# Tuning a minibinder against a bacterial CENP-V/GFA domain protein

The target is a CENP-V/GFA domain-containing protein from bacteria, and the sequence used here may be just one domain of it.

Target sequence: MSQYQGSCFCGTVQFQVSGAPEAMGYCHCDSCRRWSAGPVNAFSLWLPDRLEILSGADQIGEFHLTEQSYRKWCKQCGGHVFTDHPALGLVDVYVANLPDLKFEPAVHVHYQESVLPIRDGLPKMKDVPAEMGGSGETLPE

The starting minibinder, 66 residues long: GKERMKRRLRELLDELDDEVDEVFGEMMRENPPGLEYVEFMFSAIKVKVAIRRVIRALREEVDRMQ

A model of the two together, with the target as the first chain:
Amino acid sequence: MSQYQGSCFCGTVQFQVSGAPEAMGYCHCDSCRRWSAGPVNAFSLWLPDRLEILSGADQIGEFHLTEQSYRKWCKQCGGHVFTDHPALGLVDVYVANLPDLKFEPAVHVHYQESVLPIRDGLPKMKDVPAEMGGSGETLPE
Amino acid sequence: GKERMKRRLRELLDELDDEVDEVFGEMMRENPPGLEYVEFMFSAIKVKVAIRRVIRALREEVDRMQ
Repeated sequence: MSQYQGSCFCGTVQFQVSGAPEAMGYCHCDSCRRWSAGPVNAFSLWLPDRLEILSGADQIGEFHLTEQSYRKWCKQCGGHVFTDHPALGLVDVYVANLPDLKFEPAVHVHYQESVLPIRDGLPKMKDVPAEMGGSGETLPE
Repeated sequence: GKERMKRRLRELLDELDDEVDEVFGEMMRENPPGLEYVEFMFSAIKVKVAIRRVIRALREEVDRMQ
């Protein structure tokens, strides 16, 4: 089983993920954009038991505006590390913190909220797939 | 005895966990990319999450076995 090492920006929080991500893609929702301070969030979603904190767990801060997303960062540097989605049973590990993981996105979600069109031929979901509680509708690139 | 039974149960749950990952991984690699792939991917993720919740609950029950 593959293993990928990652850290926060300063290295205080060290972690690894094992296997393959369940999904990779882009989230265009306002919440992800504002939390990440960027025009889009590139995500990798993992089963929680595939994520292991190797050191610095006591330095992880947590914030949630809603029960859907528990956002986590390193208290030392402010670098974001994870967002836990307990209702989905998945954790988002920021792809920038996994330098050896090849980013192979399959989908854009919440594209109706996009501020940066990305014409890469991938499906552009208006919100999320129906299987995840959304409309299941796509939008043009 | 009981300790052998607990160890055997943990081994079976670990084997199931690994087999679930392998089967779903193979299924994803065999689908073409695009919208149908995405729909299948998220359907598979939902099932996989549900199975892992059951596996976790069973592991906790095994740990509570006297």

The site on the target includes strand residues Glu22, Ala23, Leu90 and Val107. Leu47, Asp49 and Arg50 lie toward one end, and loops carrying Pro123, Met125, Pro129, Met132 and Thr138 lie toward the other. The binder lays its second helix across this surface, with its first helix alongside.

Each variant is compared with the parent, meaning the best design so far. All structures and outcomes here are computed predictions, not laboratory measurements.

## I45H

How does I45H alter the way the binder recognises the target?

Prediction: Recognition worsens sharply.

Ile45, on the binder's second helix, rests against the target's Glu22 and Leu90. With histidine there, the model cannot place the binder reliably, so there are no new contacts to read. A polar ring is probably a poor substitute for a branched hydrocarbon beside Leu90.

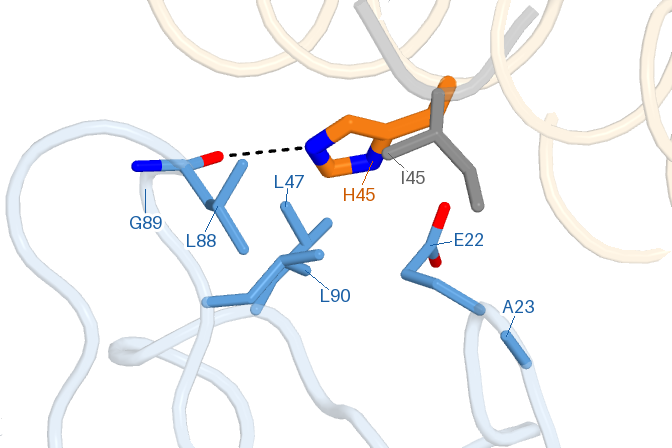
I45H near target Glu22 and Leu90, with the old side chain in gray, the new one in orange and target residues in blue. Only one of the repeated predictions is pictured each time, with dashes for its possible hydrogen bonds; a bond that most other predictions lack is treated as absent in the text.

## R53S

Is R53S positive, negative or null for affinity?

Prediction: Null, most likely.

Arg53, on the binder's second helix, hydrogen-bonds to the backbone of the target's Pro86. The much shorter serine makes no lasting contact, which suggests that this bond contributes little. Arginine stays.

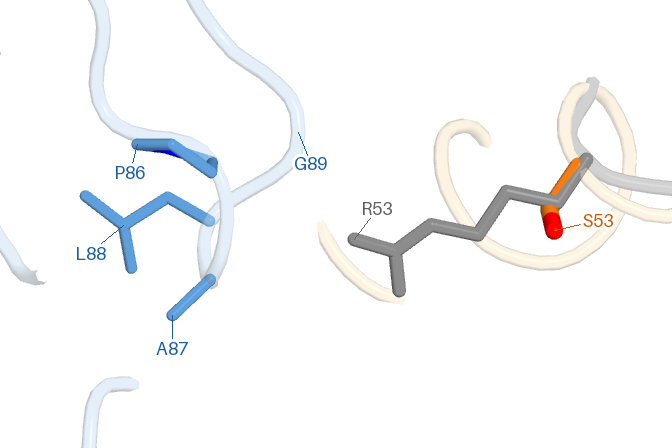
R53S beside target Pro86, Ala87, Leu88 and Gly89.

## K48I

Would the K48I variant be a stronger or a weaker candidate for binding?

Prediction: Weaker, it seems.

Lys48, on the binder's second helix, lies against the target's Glu22 and Leu47 and forms a salt bridge with the glutamate. Isoleucine keeps only the Leu47 contact. Losing the charge pair is the likely cost.

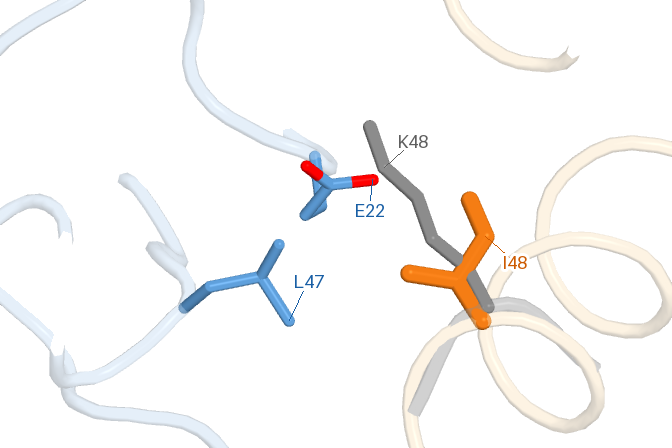
K48I with target Glu22 and Leu47.

## D21N

Does D21N tighten or loosen the modelled complex?

Prediction: Neither; it holds about as well as before.

Asp21, on the binder's first helix, forms a salt bridge with the target's Arg50. Asparagine, similar in size but neutral, hydrogen-bonds to the same arginine. That appears to be an even trade, and the parent is kept.

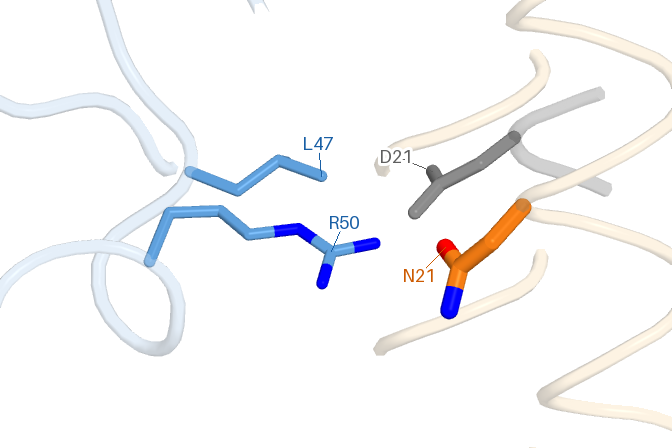
D21N with target Leu47 and Arg50.

## D21S

Is binding better after D21S, or not?

Prediction: Not better; about the same.

Serine only grazes the target's Arg50, and the binder's Lys48 slips off target Leu47. Together with the asparagine variant, this suggests that the salt bridge from position 21 is dispensable in this parent.

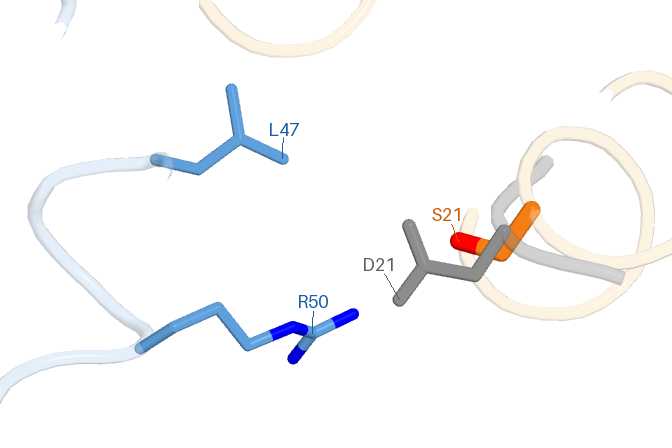
D21S with target Leu47 and Arg50.

## V49L

Would V49L leave the design binding any differently from the parent?

Prediction: No, essentially no differently.

At this position on the binder's second helix, valine and leucine both sit against the target's Leu90. The larger residue finds no new partner, while binder Ile45, Lys48 and Arg53 lose touch with target Leu90, Leu47 and Pro86, respectively. Those losses carry no evident penalty, but with nothing gained, valine stays.

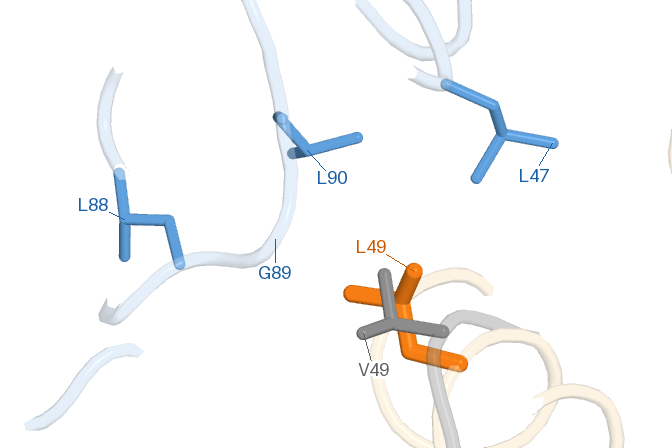
V49L near target Leu47, Gly89 and Leu90.

## M28L

What does M28L do to recognition of the target?

Prediction: Recognition improves.

Neither methionine nor leucine makes a stable target contact from this spot on the binder's first helix. The only interface change is that binder Lys48 leaves target Leu47, so the contacts do not explain the gain. Leucine favors helices and is less flexible than methionine, so it may steady the binder's own fold. M28L is carried forward.

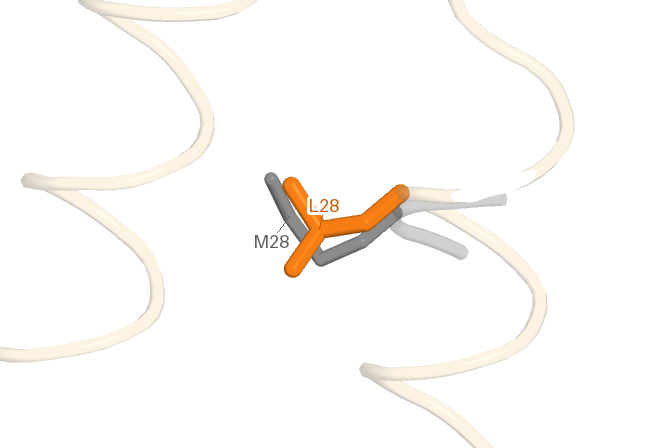
M28L, with no target residue close enough to show.

## D17A

Does D17A rate as positive, negative or null for affinity?

Prediction: Positive, most likely.

Asp17, on the binder's first helix, holds a negative charge close to the target's Asp49. Alanine removes that charge and just brushes target Arg50. Nearby, binder Asp18 gains a salt bridge with Arg50.

On the binder's second helix, Lys48 regains target Leu47 and Arg53 adds a hydrogen bond to the backbone of target Ala87, although Phe42 loses target Val107. Relief of charge repulsion plausibly drives the improvement. D17A joins M28L in the parent.

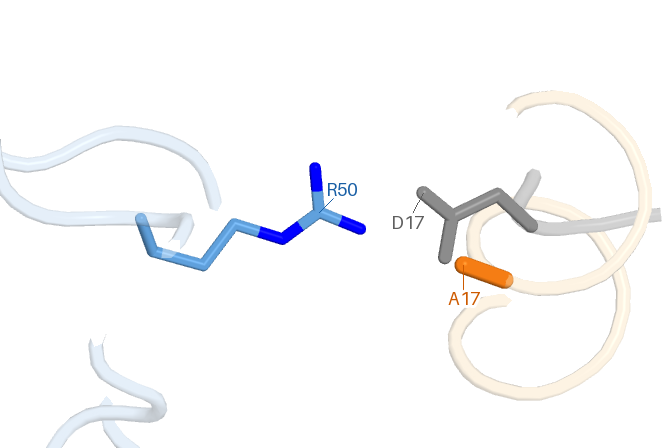
D17A beside target Arg50.

## F42Y

Does F42Y make a stronger or a weaker candidate?

Prediction: Neither; it seems equivalent.

Phe42, on the binder's second helix, nestles against the target's loop residues Pro129 and Met132. Tyrosine keeps both contacts. The shared aromatic ring seems to do the work, with no benefit from the hydroxyl, and phenylalanine stays.

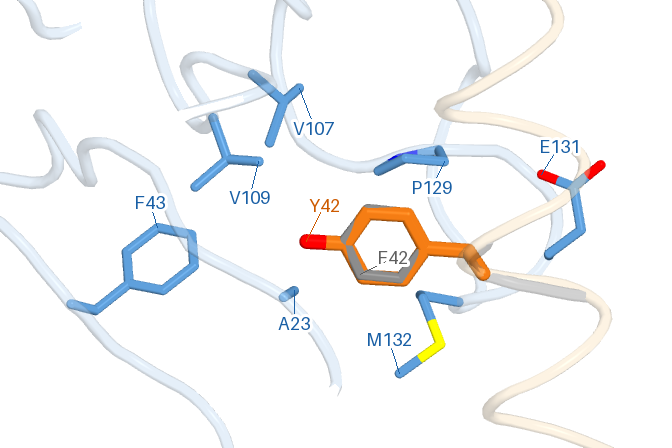
F42Y among target residues including Val107, Pro129, Glu131 and Met132.

## L35W

In the model, does L35W tighten or loosen the complex?

Prediction: It loosens the complex considerably.

Leu35, at the start of the binder's second helix, fits against the target's Pro123, Met125 and Thr138. Tryptophan manages only a glancing contact with Pro123. Binder Tyr37 and Val38 also lose target Ala106, and binder Asp18 loses its salt bridge. New contacts elsewhere on the second helix do not compensate. The double ring is probably too bulky for this niche.

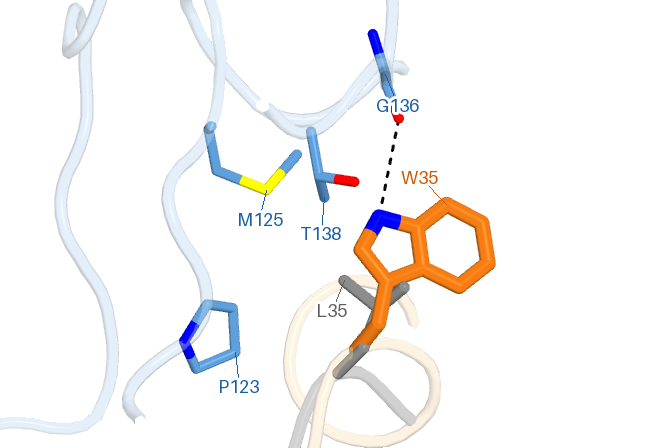
L35W with target Pro123, Met125 and Thr138.

## E30Q

Is binding better with E30Q, or not?

Prediction: Better, yes.

Position 30, on the binder's first helix, has no persistent target contact before or after. Elsewhere, binder Val49 picks up target Leu90, while binder Asp21 comes near the like-charged target Glu22. Dropping a negative charge might suit a site with several acidic residues, but the contacts give no clear explanation. The parent now carries D17A+M28L+E30Q.

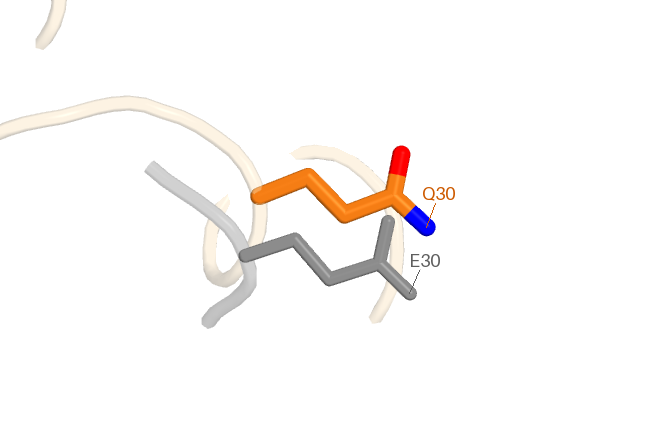
E30Q, with no target residue near enough to be drawn.

## R52I

Would the R52I variant bind any differently from the parent?

Prediction: Yes, far more weakly.

Arg52, on the binder's second helix, lies against the target's Leu47 and Asp49 and forms a salt bridge with Asp49, though it also sits near the positive Arg50. Isoleucine holds none of these contacts. Binder Asp18, Lys48 and Val49 also lose their links to target Arg50, Leu47 and Gly89, respectively. Arginine's reach and charge appear to be worth much more than any repulsion from Arg50 costs.

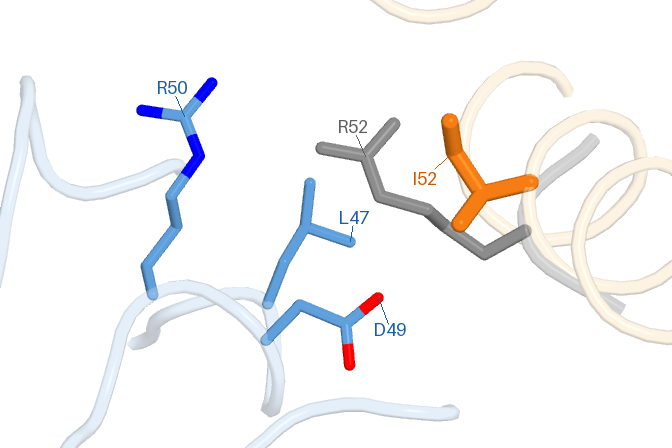
R52I with target Leu47, Asp49 and Arg50.

## I45Y

How does I45Y affect recognition of the target?

Prediction: Recognition worsens.

Tyrosine keeps isoleucine's contacts with the target's Glu22 and Leu90 and also reaches Met132, while binder Met41 and Phe42 gain contacts of their own. However, binder Val49 comes away from target Gly89 and Leu90, and binder Arg53 loses its hydrogen bond to target Pro86. The large ring may change how the helix sits.

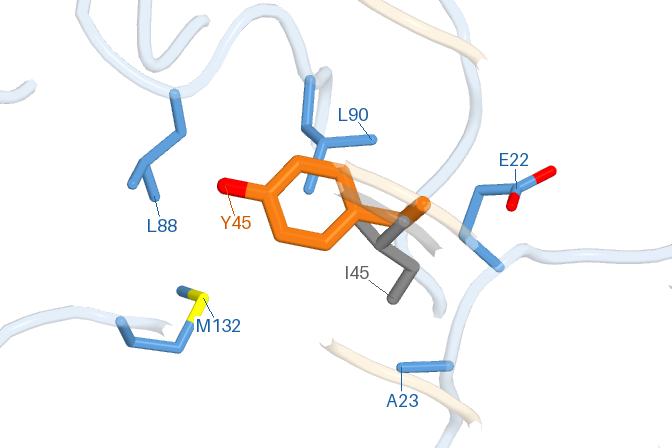
I45Y near target Glu22, Leu90 and Met132.

## I45W

For affinity, is I45W positive, negative or null?

Prediction: Negative, most likely.

Tryptophan touches the target's Leu88 and Met132 as well as Glu22 and Leu90. As with tyrosine, the bond from binder Arg53 to target Pro86 disappears, though R53S suggests that this alone matters little. All three rings tried here fare worse than isoleucine, which points to a preference for a compact aliphatic shape. Touching more of the target need not mean fitting it better.

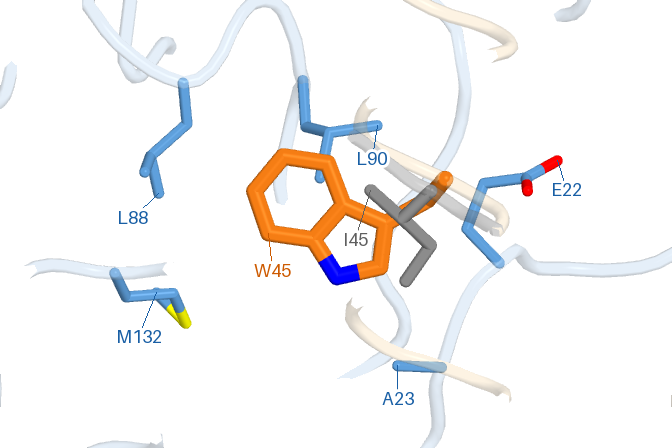
I45W near target Glu22, Leu88, Leu90 and Met132.

## R52D

Would R52D give a stronger or a weaker candidate for binding?

Prediction: Weaker, it seems.

Aspartate still touches the target's Leu47, but it faces Asp49 with a like charge where arginine made a salt bridge. Binder Lys48 also loses Leu47. Meanwhile, binder Arg59 forms its own salt bridge with Asp49, which may be why reversing the charge costs less than R52I does.

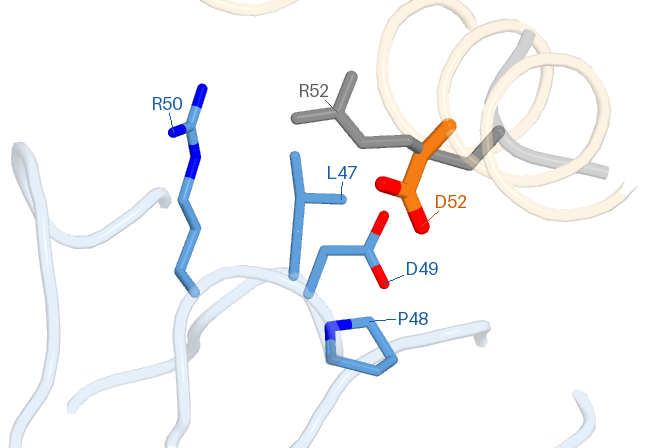
R52D with target Leu47, Pro48, Asp49 and Arg50.

## D21E

Does D21E tighten or loosen the computed complex?

Prediction: It loosens the complex.

Glutamate keeps the charge but is one carbon longer. It loses the salt bridge to the target's Arg50 while staying near the negative Glu22. Binder Asp18 loses Arg50 too, and binder Lys48 no longer lies snugly against target Glu22 and Leu47. Since asparagine and serine are tolerated in an earlier parent, this wider disturbance is a likelier cause than the loss of position 21's bridge alone.

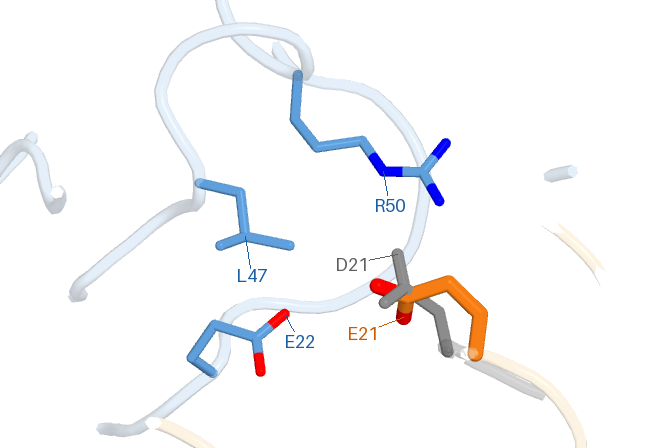
D21E with target Glu22, Leu47 and Arg50.

## K48L

After K48L, is binding better or not?

Prediction: No, it is much worse.

Leucine touches the target's Glu22 and Leu47 just as lysine does, but cannot form the salt bridge. Binder Ile45 also loses target Leu90, and added contacts from binder Asp21 and Phe42 do not make up the difference. With K48I, this suggests that hydrophobic packing cannot replace a positive charge opposite Glu22.

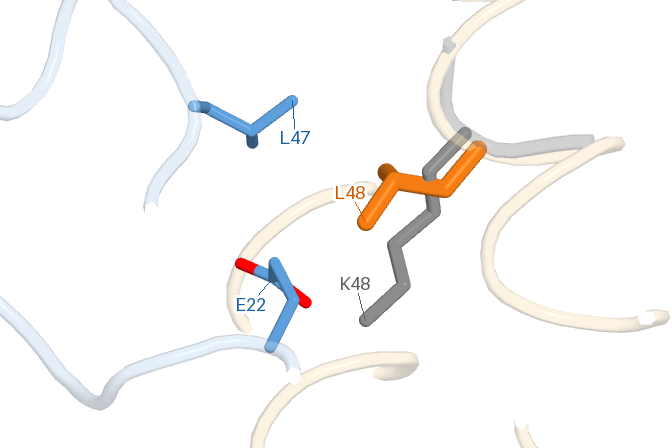
K48L with target Glu22 and Leu47.

## L35P

Would L35P change how the design binds, compared with the parent?

Prediction: Yes, it binds much more weakly.

Proline keeps leucine's contacts with the target's Pro123 and Thr138 but misses Met125. Binder Tyr37 loses target Ala106, while binder Val38 and Glu39 now meet target Pro129, hinting that this end of the helix shifts. Tryptophan also loses Met125, so leucine's particular length and shape probably matter. Proline's constrained backbone may add to the cost.

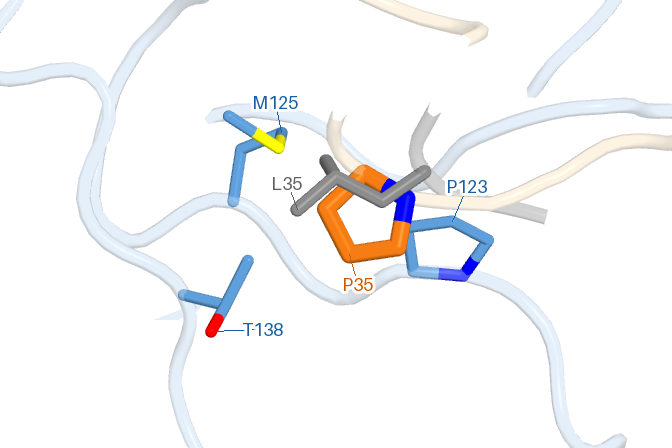
L35P with target Pro123, Met125 and Thr138.

## G34S

How does G34S alter recognition of the target?

Prediction: Recognition worsens greatly.

Gly34 sits in the binder's loop just before the second helix. Both glycine and serine only skim the target's Pro123, and the sole change elsewhere is that binder Phe42 gains target Val107. The contacts do not account for the drop. Glycine can adopt backbone angles that other residues find strained, and this turn may depend on them.

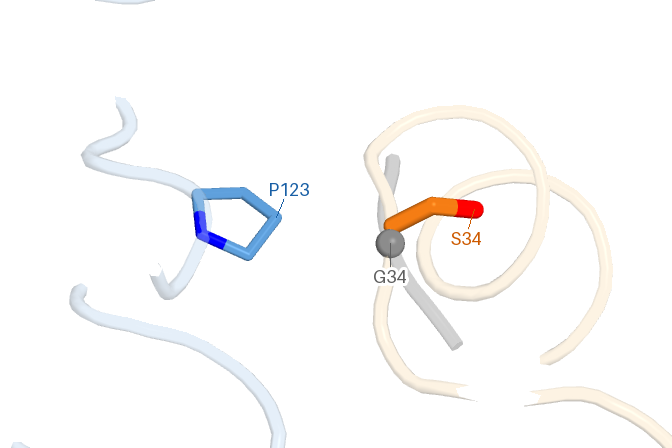
G34S beside target Pro123.

## The best design: D17A+M28L+E30Q

The best design overall carries D17A+M28L+E30Q. It is predicted to bind far better than the starting design, and its interface is modelled with confidence.

Final sequence: GKERMKRRLRELLDELADEVDEVFGEMLRQNPPGLEYVEFMFSAIKVKVAIRRVIRALREEVDRMQ

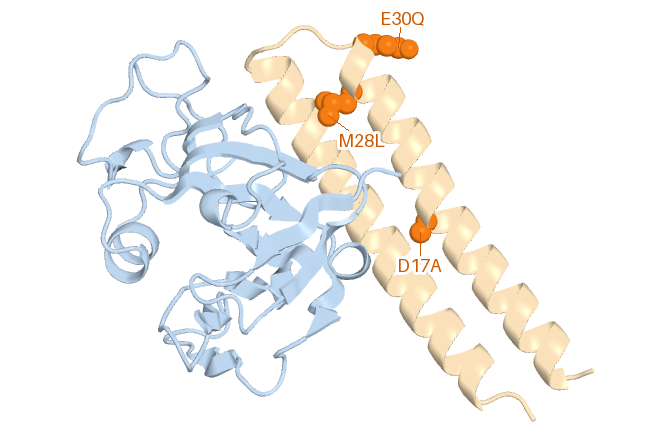
The whole final complex, with the target in pale blue, the binder in pale orange and the side chains of D17A+M28L+E30Q as orange spheres.

## What this target wants from a binder

The predictions favor an interface carried by the binder's second helix, with well-fitted aliphatic side chains. Leu35 suits the target's Pro123, Met125 and Thr138, and Ile45 suits the surface formed by its Glu22 and Leu90. Binder Tyr37, Val38 and Met41 add packing but are untested. There is some latitude at binder position 42, which accepts phenylalanine or tyrosine, at 49, which accepts valine or leucine, and at 53, which accepts arginine or serine.

They also favor long, positive side chains opposite the target's acids, with binder Lys48 facing Glu22 and binder Arg52 facing Asp49. On the first helix, the preferred residues are alanine at 17, which removes a like-charge pairing, and leucine at 28 and glutamine at 30, which seem to act indirectly.

The changes to avoid, according to the predictions, are rings at binder position 45, tryptophan or proline at 35, glutamate at 21, and loss of the positive charge at 48 or 52. Position 34 is best left as glycine, since even serine is predicted to be very costly there.